Nanobody variants against the mRNA interferase RelE

The target is RelE, an mRNA interferase from Actinomycetes; the sequence used may be one domain of the protein. The site combines a stretch of β-strand with a neighbouring helical surface.

Target sequence: MTYRVEFTRAAAKQVRKLPRQIRDRILTAVAGLAAEPRPQGAKKLVGEDTAWRIRIGNYRVIYDVLDEELIVTVVRAGHRREVYRR

Starting nanobody (VHH), the first working design: DVQLVESGGGLVQAGGSLRLSCAASGFTPRTIESYWGRQAPGKGREWVSDIEEDTGATYYASSVKGRFTISRDNAKNTLYLQMNNLKPEDTALYYCVKLLRVGRDIDRLVWGQGTQVTVSS

Co-folded model of the target and the binder:
């Protein structure tokens, strides 16, 4: 079963601003969510219906998993001190 | 749905050249970002090269700089990777990745199945 992987425009913009090596690591990890949306180390966010988080070094990717639609949507990506603002 | 198809791989002797192509099938939404990656046997994925869609600026991993050239043909909606002076270390499955504008606020990540490049000594 394979999920489509999407980014909100805001999240895509956040990823494009990151250092290139970090950006590439994030995009590689996010592509893997297509086959496994809840990989080892992923954590469901408290108080959220569908939101999950993975870690890439000091960076975090927050995404929604919609199992009925088979969609993963990245909604936020950034340094751990900044990504949870909002 | 958009499907990416890579082509141009094959078996080549060290020092040789290949040109890879990445074409999108069907109607293709606007491209926001595109790049080439590769995966060698027993290794993780490695970014190879990308091109900024707005400026045309190109970027390369240090292991391929000076030998590989990324380019695009906007009329054909095709991304290319010219690979010169190939080395056995370049042996890998090469794949293209695109970020496509599919909705007002949604970009979709798509990738192809890849094309195998094998460089013999």
């Amino acid at each position: 079963m394979t999920y489509r992987v999407e980014f909100t425009r805001a999240a895509a913009k956040q990823v494009r601003k990151l250092p290139r090596q970090i950006r590439d690591r994030i995009l590689t990890a996010v592509a893997g969510l297509a086959a496994e949306p809840r990989p080892q180390g992923a954590k469901k966010l408290v108080g959220e219906d569908t939101a999950w988080r993975i870690r890439i070094g000091n960076y975090r990717v927050i995404y929604d998993v919609l199992d009925e639609e088979l969609i993963v949507t990245v909604v936020r990506a950034g340094h751990r001190r900044e990504v949870y603002r909002r | 749905d958009v499907q990416l198809v890579e082509s141009g791989g094959g078996l080549v002797q060290a020092g040789g050249s290949l040109r890879l192509s990445c074409a999108a099938s069907g109607f293709t939404p606007r491209t926001i970002e595109s790049y080439w990656g590769r995966q060698a046997p027993g290794k993780g994925r490695e970014w190879v090269s990308d091109i900024e869609e707005d400026t045309g600026a190109t970027y390369y991993a240090s292991s391929v700089k000076g030998r590989f050239t990324i380019s695009r043909d906007n009329a054909k909606n095709t991304l290319y990777l010219q690979m010169n002076n190939l080395k056995p270390e370049d042996t890998a499955l090469y794949y293209c990745v695109k970020l496509l504008r599919v909705g007002r606020d949604i970009d979709r990540l798509v990738w192809g199945q890849g094309t195998q490049v094998t460089v013999s000594s």

All structures and binding outcomes here are computational estimates, and none has been measured. Numbering runs sequentially along each chain rather than following an antibody scheme. Every edit is to the binder.

1. D54E+L100F+D107L is far less likely to bind, by the model. Binder D107 in CDR3 originally makes a backbone hydrogen bond with target F7 and rests against target A12, while binder D54 and L100 have no steady contacts. The candidate cannot be placed reliably, so no single edit can be blamed.

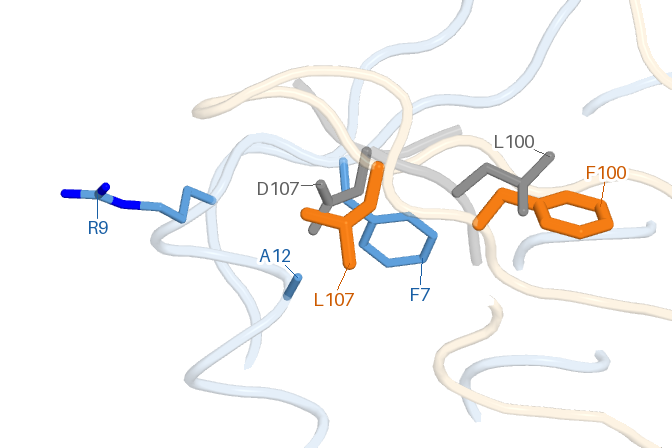
Binder edits D107L and L100F near target F7, R9 and A12, with old side chains gray, new ones orange and target residues blue. Dashes in these pictures mark polar contacts in a single prediction; the description keeps to bonds found in a majority of the models.

2. V102Y is predicted to be harmful. This CDR3 valine has no lasting contact with the target, and the tyrosine version has no dependable pose, so the contacts do not explain the loss.

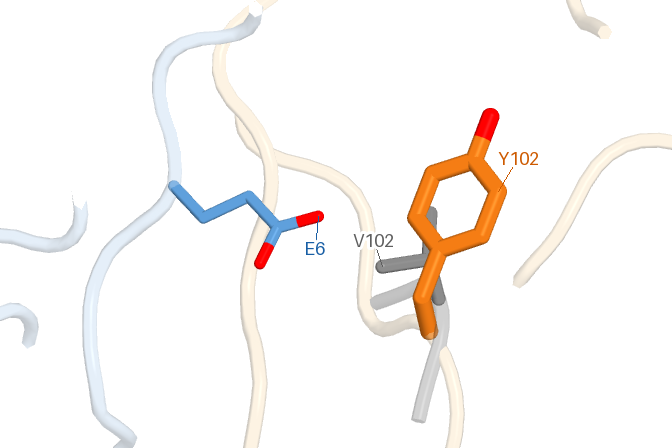
Binder edit V102Y beside target E6.

3. With L99I+D105T+D107W, predicted binding is much weaker. In the working design, binder L99 lies against target F7, and binder D105 and D107 pair their backbones with target R9 and F7. The new side chains may disturb this pairing, but the structure is too uncertain to tell.

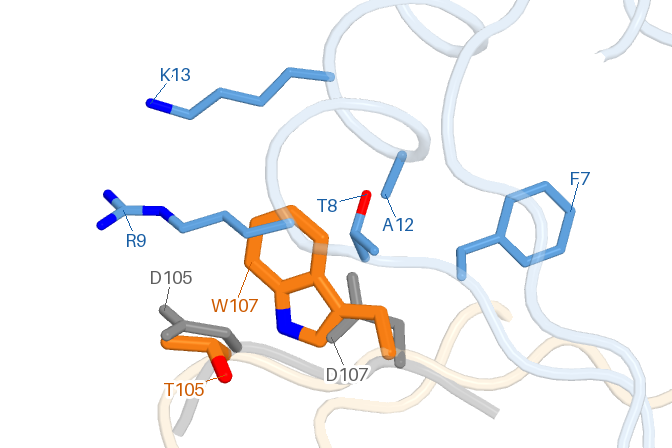
Binder edits D107W and D105T near target F7, T8, R9 and A12.

4. Y59D+R101W+D107L is expected to reduce affinity sharply. It removes the CDR2 ring lying against target R20, takes a positive charge away from target R9, and again changes the residue paired with target F7. No reliable complex emerges, and any relief of repulsion appears to be outweighed.

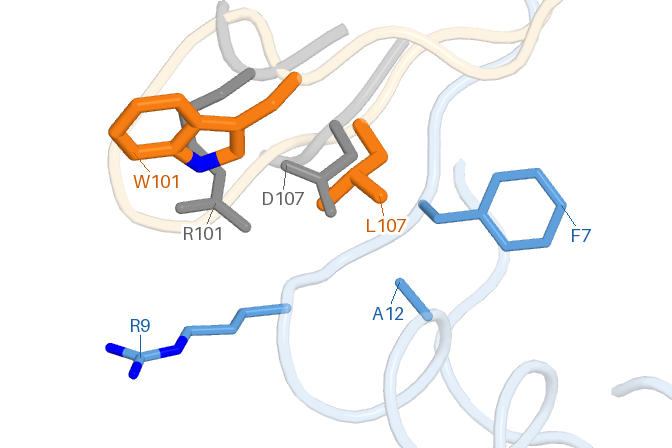
Binder edits D107L and R101W near target F7, R9 and A12.

5. L109Y is expected to enhance affinity greatly. The CDR3 leucine makes a backbone hydrogen bond with target V5 and contacts target V5, F7 and A31; tyrosine gives up that bond and lies against target F7 and L27. Binder Y35 gains a hydrogen bond to target D24, binder D50 is no longer close to that like charge, and binder L99 shifts from target F7 to A12 and R16. The benefit may come from this wider resettling. The candidate becomes the working design.

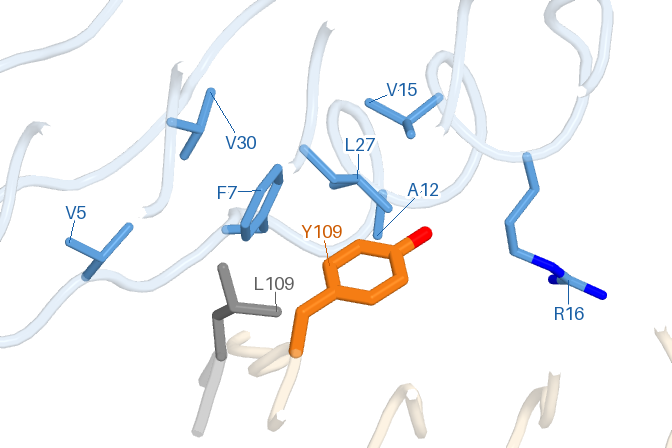
Binder edit L109Y among target V5, F7, L27 and V30.

6. E33V+E52D+Y109L makes predicted binding much stronger. In CDR1, V33 trades salt bridges with target R16 and R23 for packing against R16. In CDR2, D52 only grazes that arginine, but D54 gains a salt bridge to it. Restored binder L109 recovers its backbone bond and contacts target V5, F7, L27, V30 and A31. The candidate differs from the start only by E33V+E52D, so that pair accounts for the gain over the start, though their shares are unknown. This is now the working design.

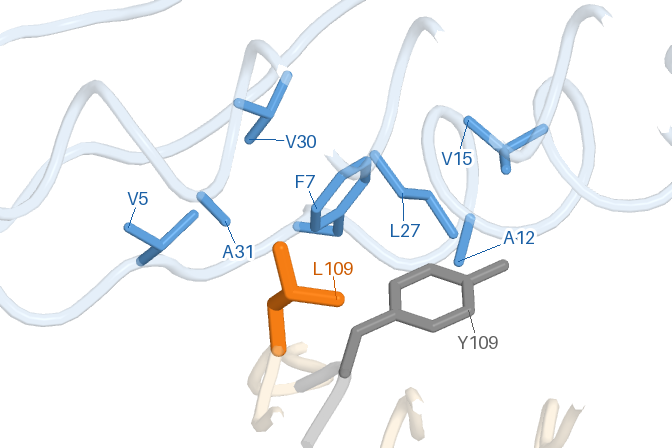
Binder edit Y109L among target V5, F7, L27, V30 and A31.

7. R108E is predicted to be harmless, with no clear gain. Glutamate removes a CDR3 positive charge near target R4 and packs against that arginine, without a salt bridge. The original repulsion probably costs little, and the edit is not kept.

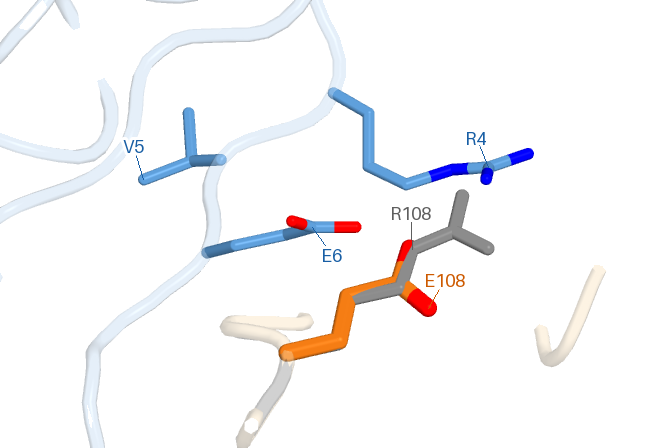
Binder edit R108E beside target R4, V5 and E6.

8. R101W+R104E+L109Y is much less likely to bind, by the model. Both binder arginines sit near target R9, while binder L109 fills the hydrophobic patch between strand and helix. The new pose is unreliable. Since L109Y was favorable in candidate 5, the loss may reflect the accompanying edits or the changed background.

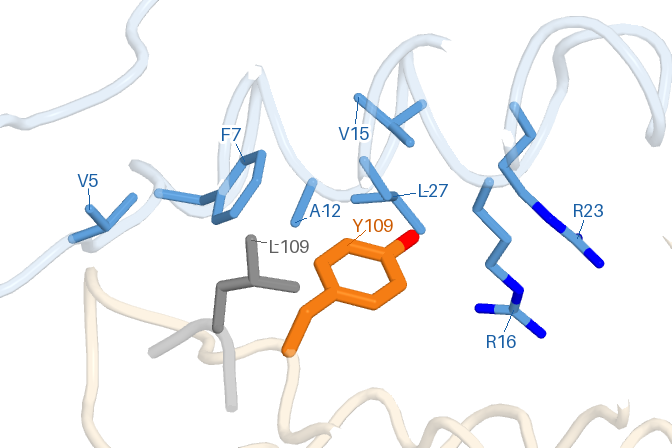
Binder edit L109Y near target V5, F7, V15 and L27.

9. R104L leaves predicted binding about the same. Either side chain only brushes target R9, suggesting that this CDR3 position contributes little. The working design keeps arginine.

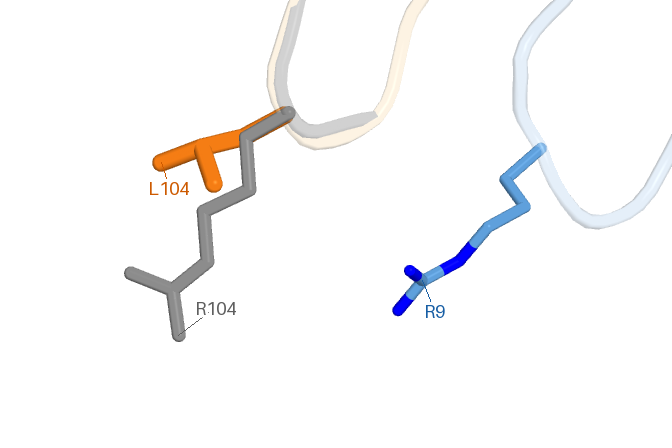
Binder edit R104L beside target R9.

10. R108W is expected to have little effect on affinity. Tryptophan replaces the like-charge encounter with target R4 by packing against target R4 and E6, with a hydrogen bond to E6. Added contacts here evidently need not improve the interface, and the edit is not carried forward.

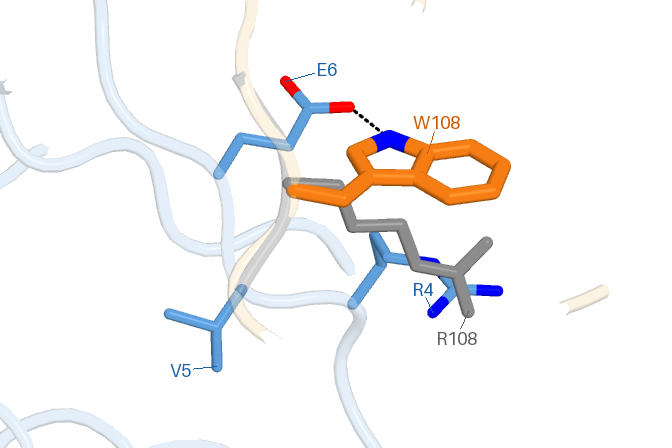
Binder edit R108W beside target R4, V5 and E6.

11. Y35K is predicted to be very harmful. The CDR1 tyrosine hydrogen-bonds to target D24 and lies against D24 and L27. Lysine forms a salt bridge with D24 and still reaches L27, but framework R45 and W47 lose their hydrogen bonds to target T28 and Q21. The ring may seat the binder in a way that a flexible, charged chain cannot.

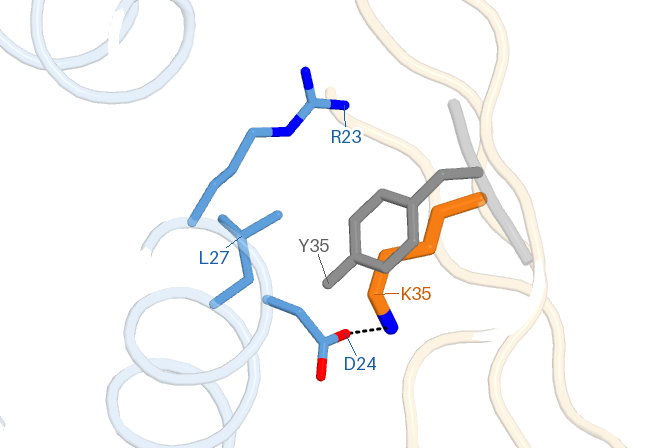
Binder edit Y35K near target R23, D24 and L27.

12. Predicted binding is weaker with V33T+V102I+D107F. Binder F107 keeps the backbone bond to target F7 and spreads over target T8, R9 and A12, while binder I102 hardly reaches target E6. Binder T33 only skims target R16, where valine packed. That loosening may contribute, but the edits are not separated.

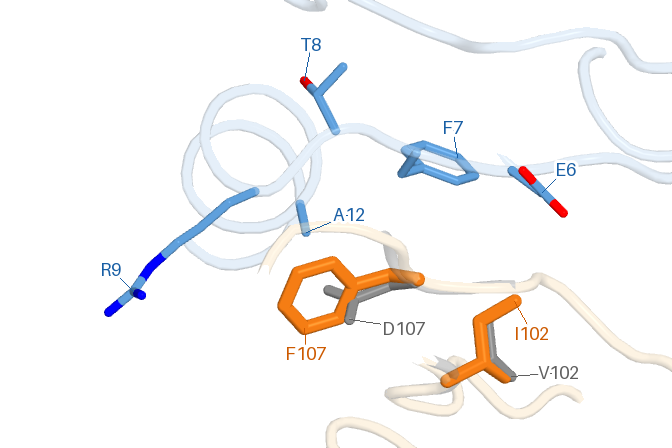
Binder edits D107F and V102I near target E6, F7, T8, R9 and A12.

13. Y35D+D105K+D107G is expected to reduce affinity greatly. With no trustworthy pose, the reasons are inferred: binder D35 would face acidic target D24, binder K105 would sit near basic target R9, and glycine could loosen the backbone paired with target F7.

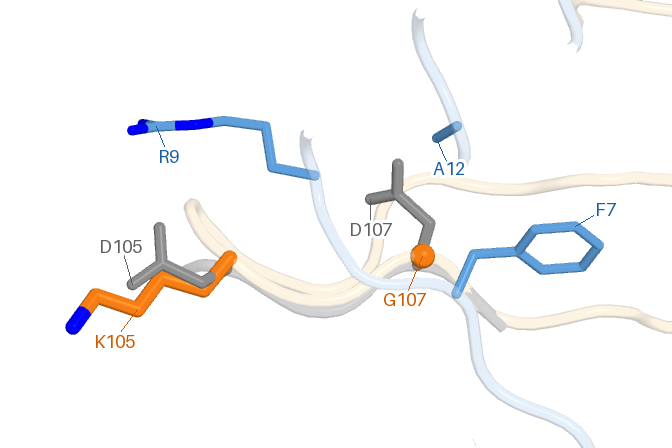
Binder edits D107G and D105K near target F7, R9 and A12.

14. By the model, L99K is far less likely to bind. The CDR3 leucine rests on target F7, and the lysine version finds no convincing placement. Putting a charge into this nonpolar contact is probably costly.

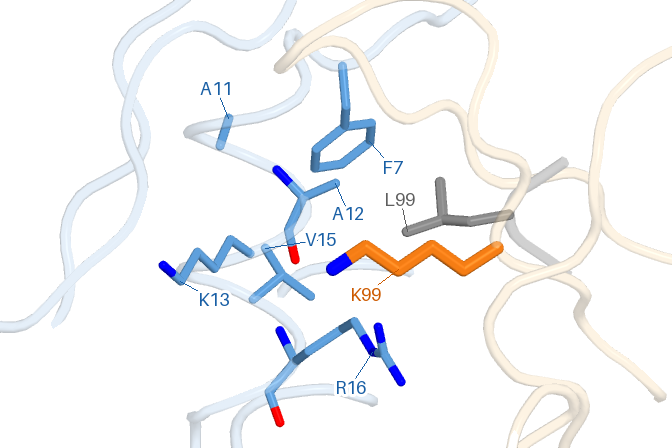
Binder edit L99K, laid onto the earlier design's pose, near target F7, A12, V15 and R16.

15. Y59H+D107E+L109F gives much weaker predicted binding. Binder E107 gains a salt bridge with target R9, but binder H59 retains little of tyrosine's contact with target R20. Binder F109 loses the backbone bond to target V5 and shifts from V5, V30 and A31 toward V15. The new charge pair apparently cannot offset the combined changes.

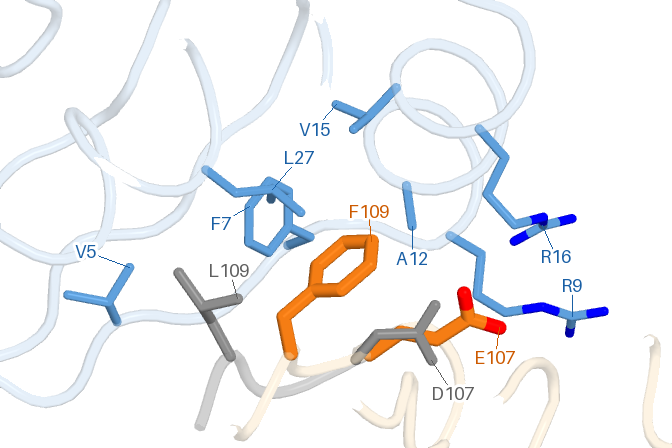
Binder edits L109F and D107E near target V5, F7, R9, V15 and L27.

16. Y35L+V97L+L109F is predicted to be strongly harmful. This time binder F109 preserves leucine's contacts, and binder L97 only brushes the helix. Binder L35 loses the hydrogen bond to target D24 and the contact with target L27. The framework bonds to target T28 and Q21 also disappear, as with Y35K, which points tentatively to the missing tyrosine.

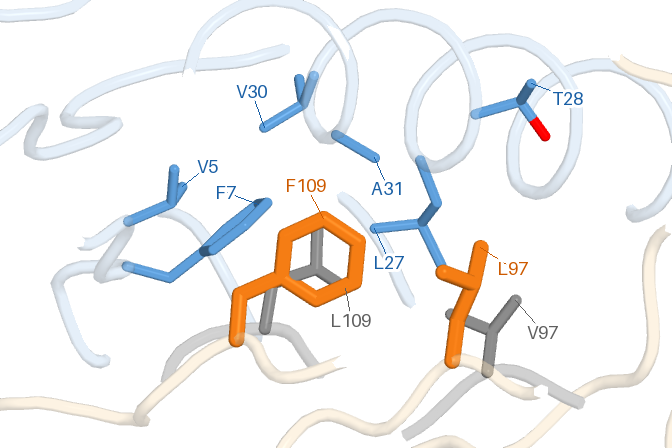
Binder edits L109F and V97L among target V5, F7, L27, T28 and A31.

17. Expected affinity falls steeply with Y35D+L99T+L109E. No pose is dependable, but the chemistry suggests a mismatch: one acid would face target D24, another would enter the hydrophobic patch, and threonine would offer target F7 less nonpolar surface than leucine does.

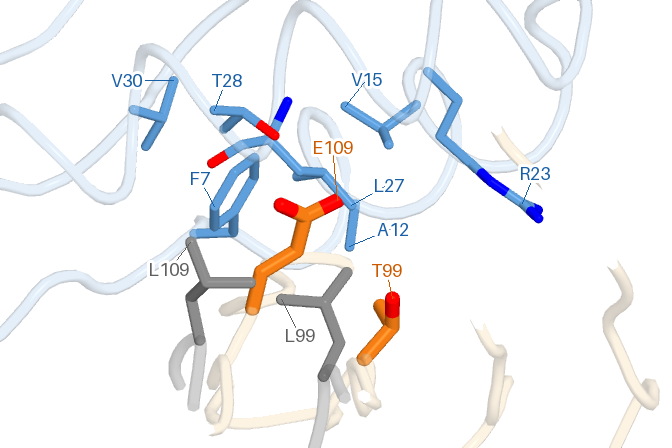
Binder edits L109E and L99T, laid onto the earlier design's pose, near target F7, L27 and V30.

18. D52Y+V97W+R104G makes binding far less likely, by the model. Binder Y52 now lies against target R16 and binder W97 against target L27, T28 and A31, where the smaller residues made little contact; G104 has no steady partner. Binder I32 and V33 lose target R16, however, and binder Y35 loses its bond to target D24. The added bulk may displace CDR1.

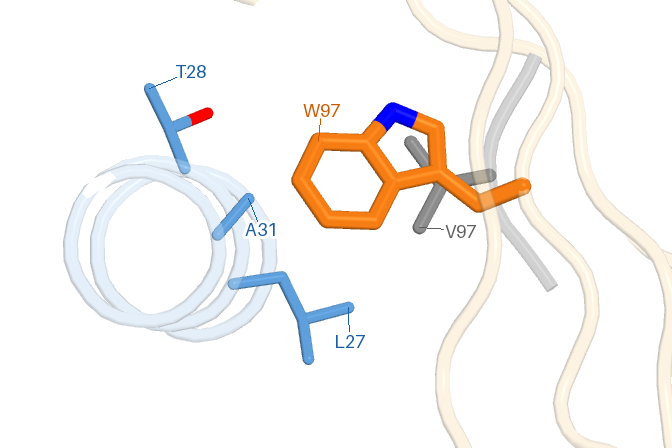
Binder edit V97W beside target L27, T28 and A31.

19. For Y35K+Y59N+R101D, predicted binding is much weaker. Aspartate could suit nearby target R9, but the binder gives up the tyrosines that meet target D24, L27 and R20. The pose is uncertain, and Y35K, unfavorable alone, may be enough to explain the loss.

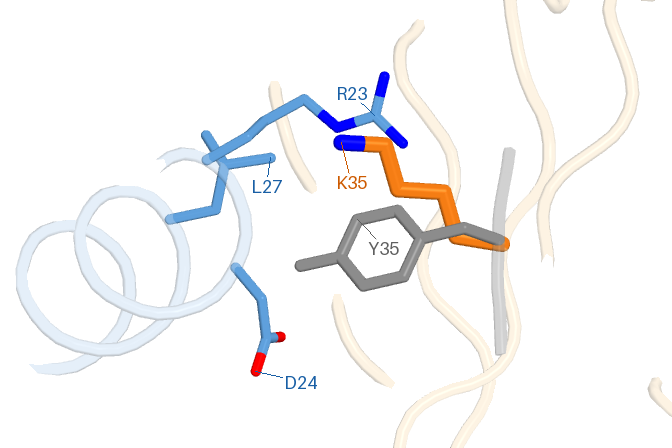
Binder edit Y35K, laid onto the earlier design's pose, near target R23, D24 and L27.

The best design overall is candidate 6, which carries E33V+E52D relative to the start. Its predicted binding is far stronger than the start's, and its interface is modelled with confidence.

Final sequence: DVQLVESGGGLVQAGGSLRLSCAASGFTPRTIVSYWGRQAPGKGREWVSDIDEDTGATYYASSVKGRFTISRDNAKNTLYLQMNNLKPEDTALYYCVKLLRVGRDIDRLVWGQGTQVTVSS

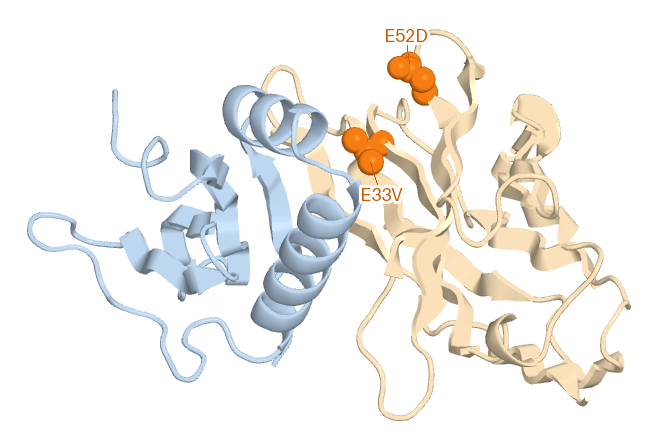
The final complex, with the target pale blue, the binder pale orange and the side chains changed by E33V+E52D as orange spheres.

The predictions favor a CDR3 that pairs with the target strand, using the backbones of binder D105, D107 and L109 against target R9, F7 and V5. They also favor nonpolar side chains over the adjoining patch: binder L99 on target F7, L109 between strand and helix, and framework W111 on target A31 and A34. Tyrosine at binder position 109 is favorable in the starting background, so that choice may depend on context.

On the helical surface, the favored binder keeps Y35, whose hydroxyl and ring meet target D24 and L27. It answers the target's arginines with packing and short acids together: binder I32, V33 and D54 at target R16, with D52 nearby, binder Y59 at target R20, and binder D50 at target R20 and R23.

Binder positions 104 and 108 tolerate the single edits tried, without benefit. The predictions disfavor lysine at binder 35 or 99 and tyrosine at 102. On the weaker evidence of combined edits, they also argue against replacing binder Y59 or D107, putting an acid at 109, or placing large rings at 52 and 97.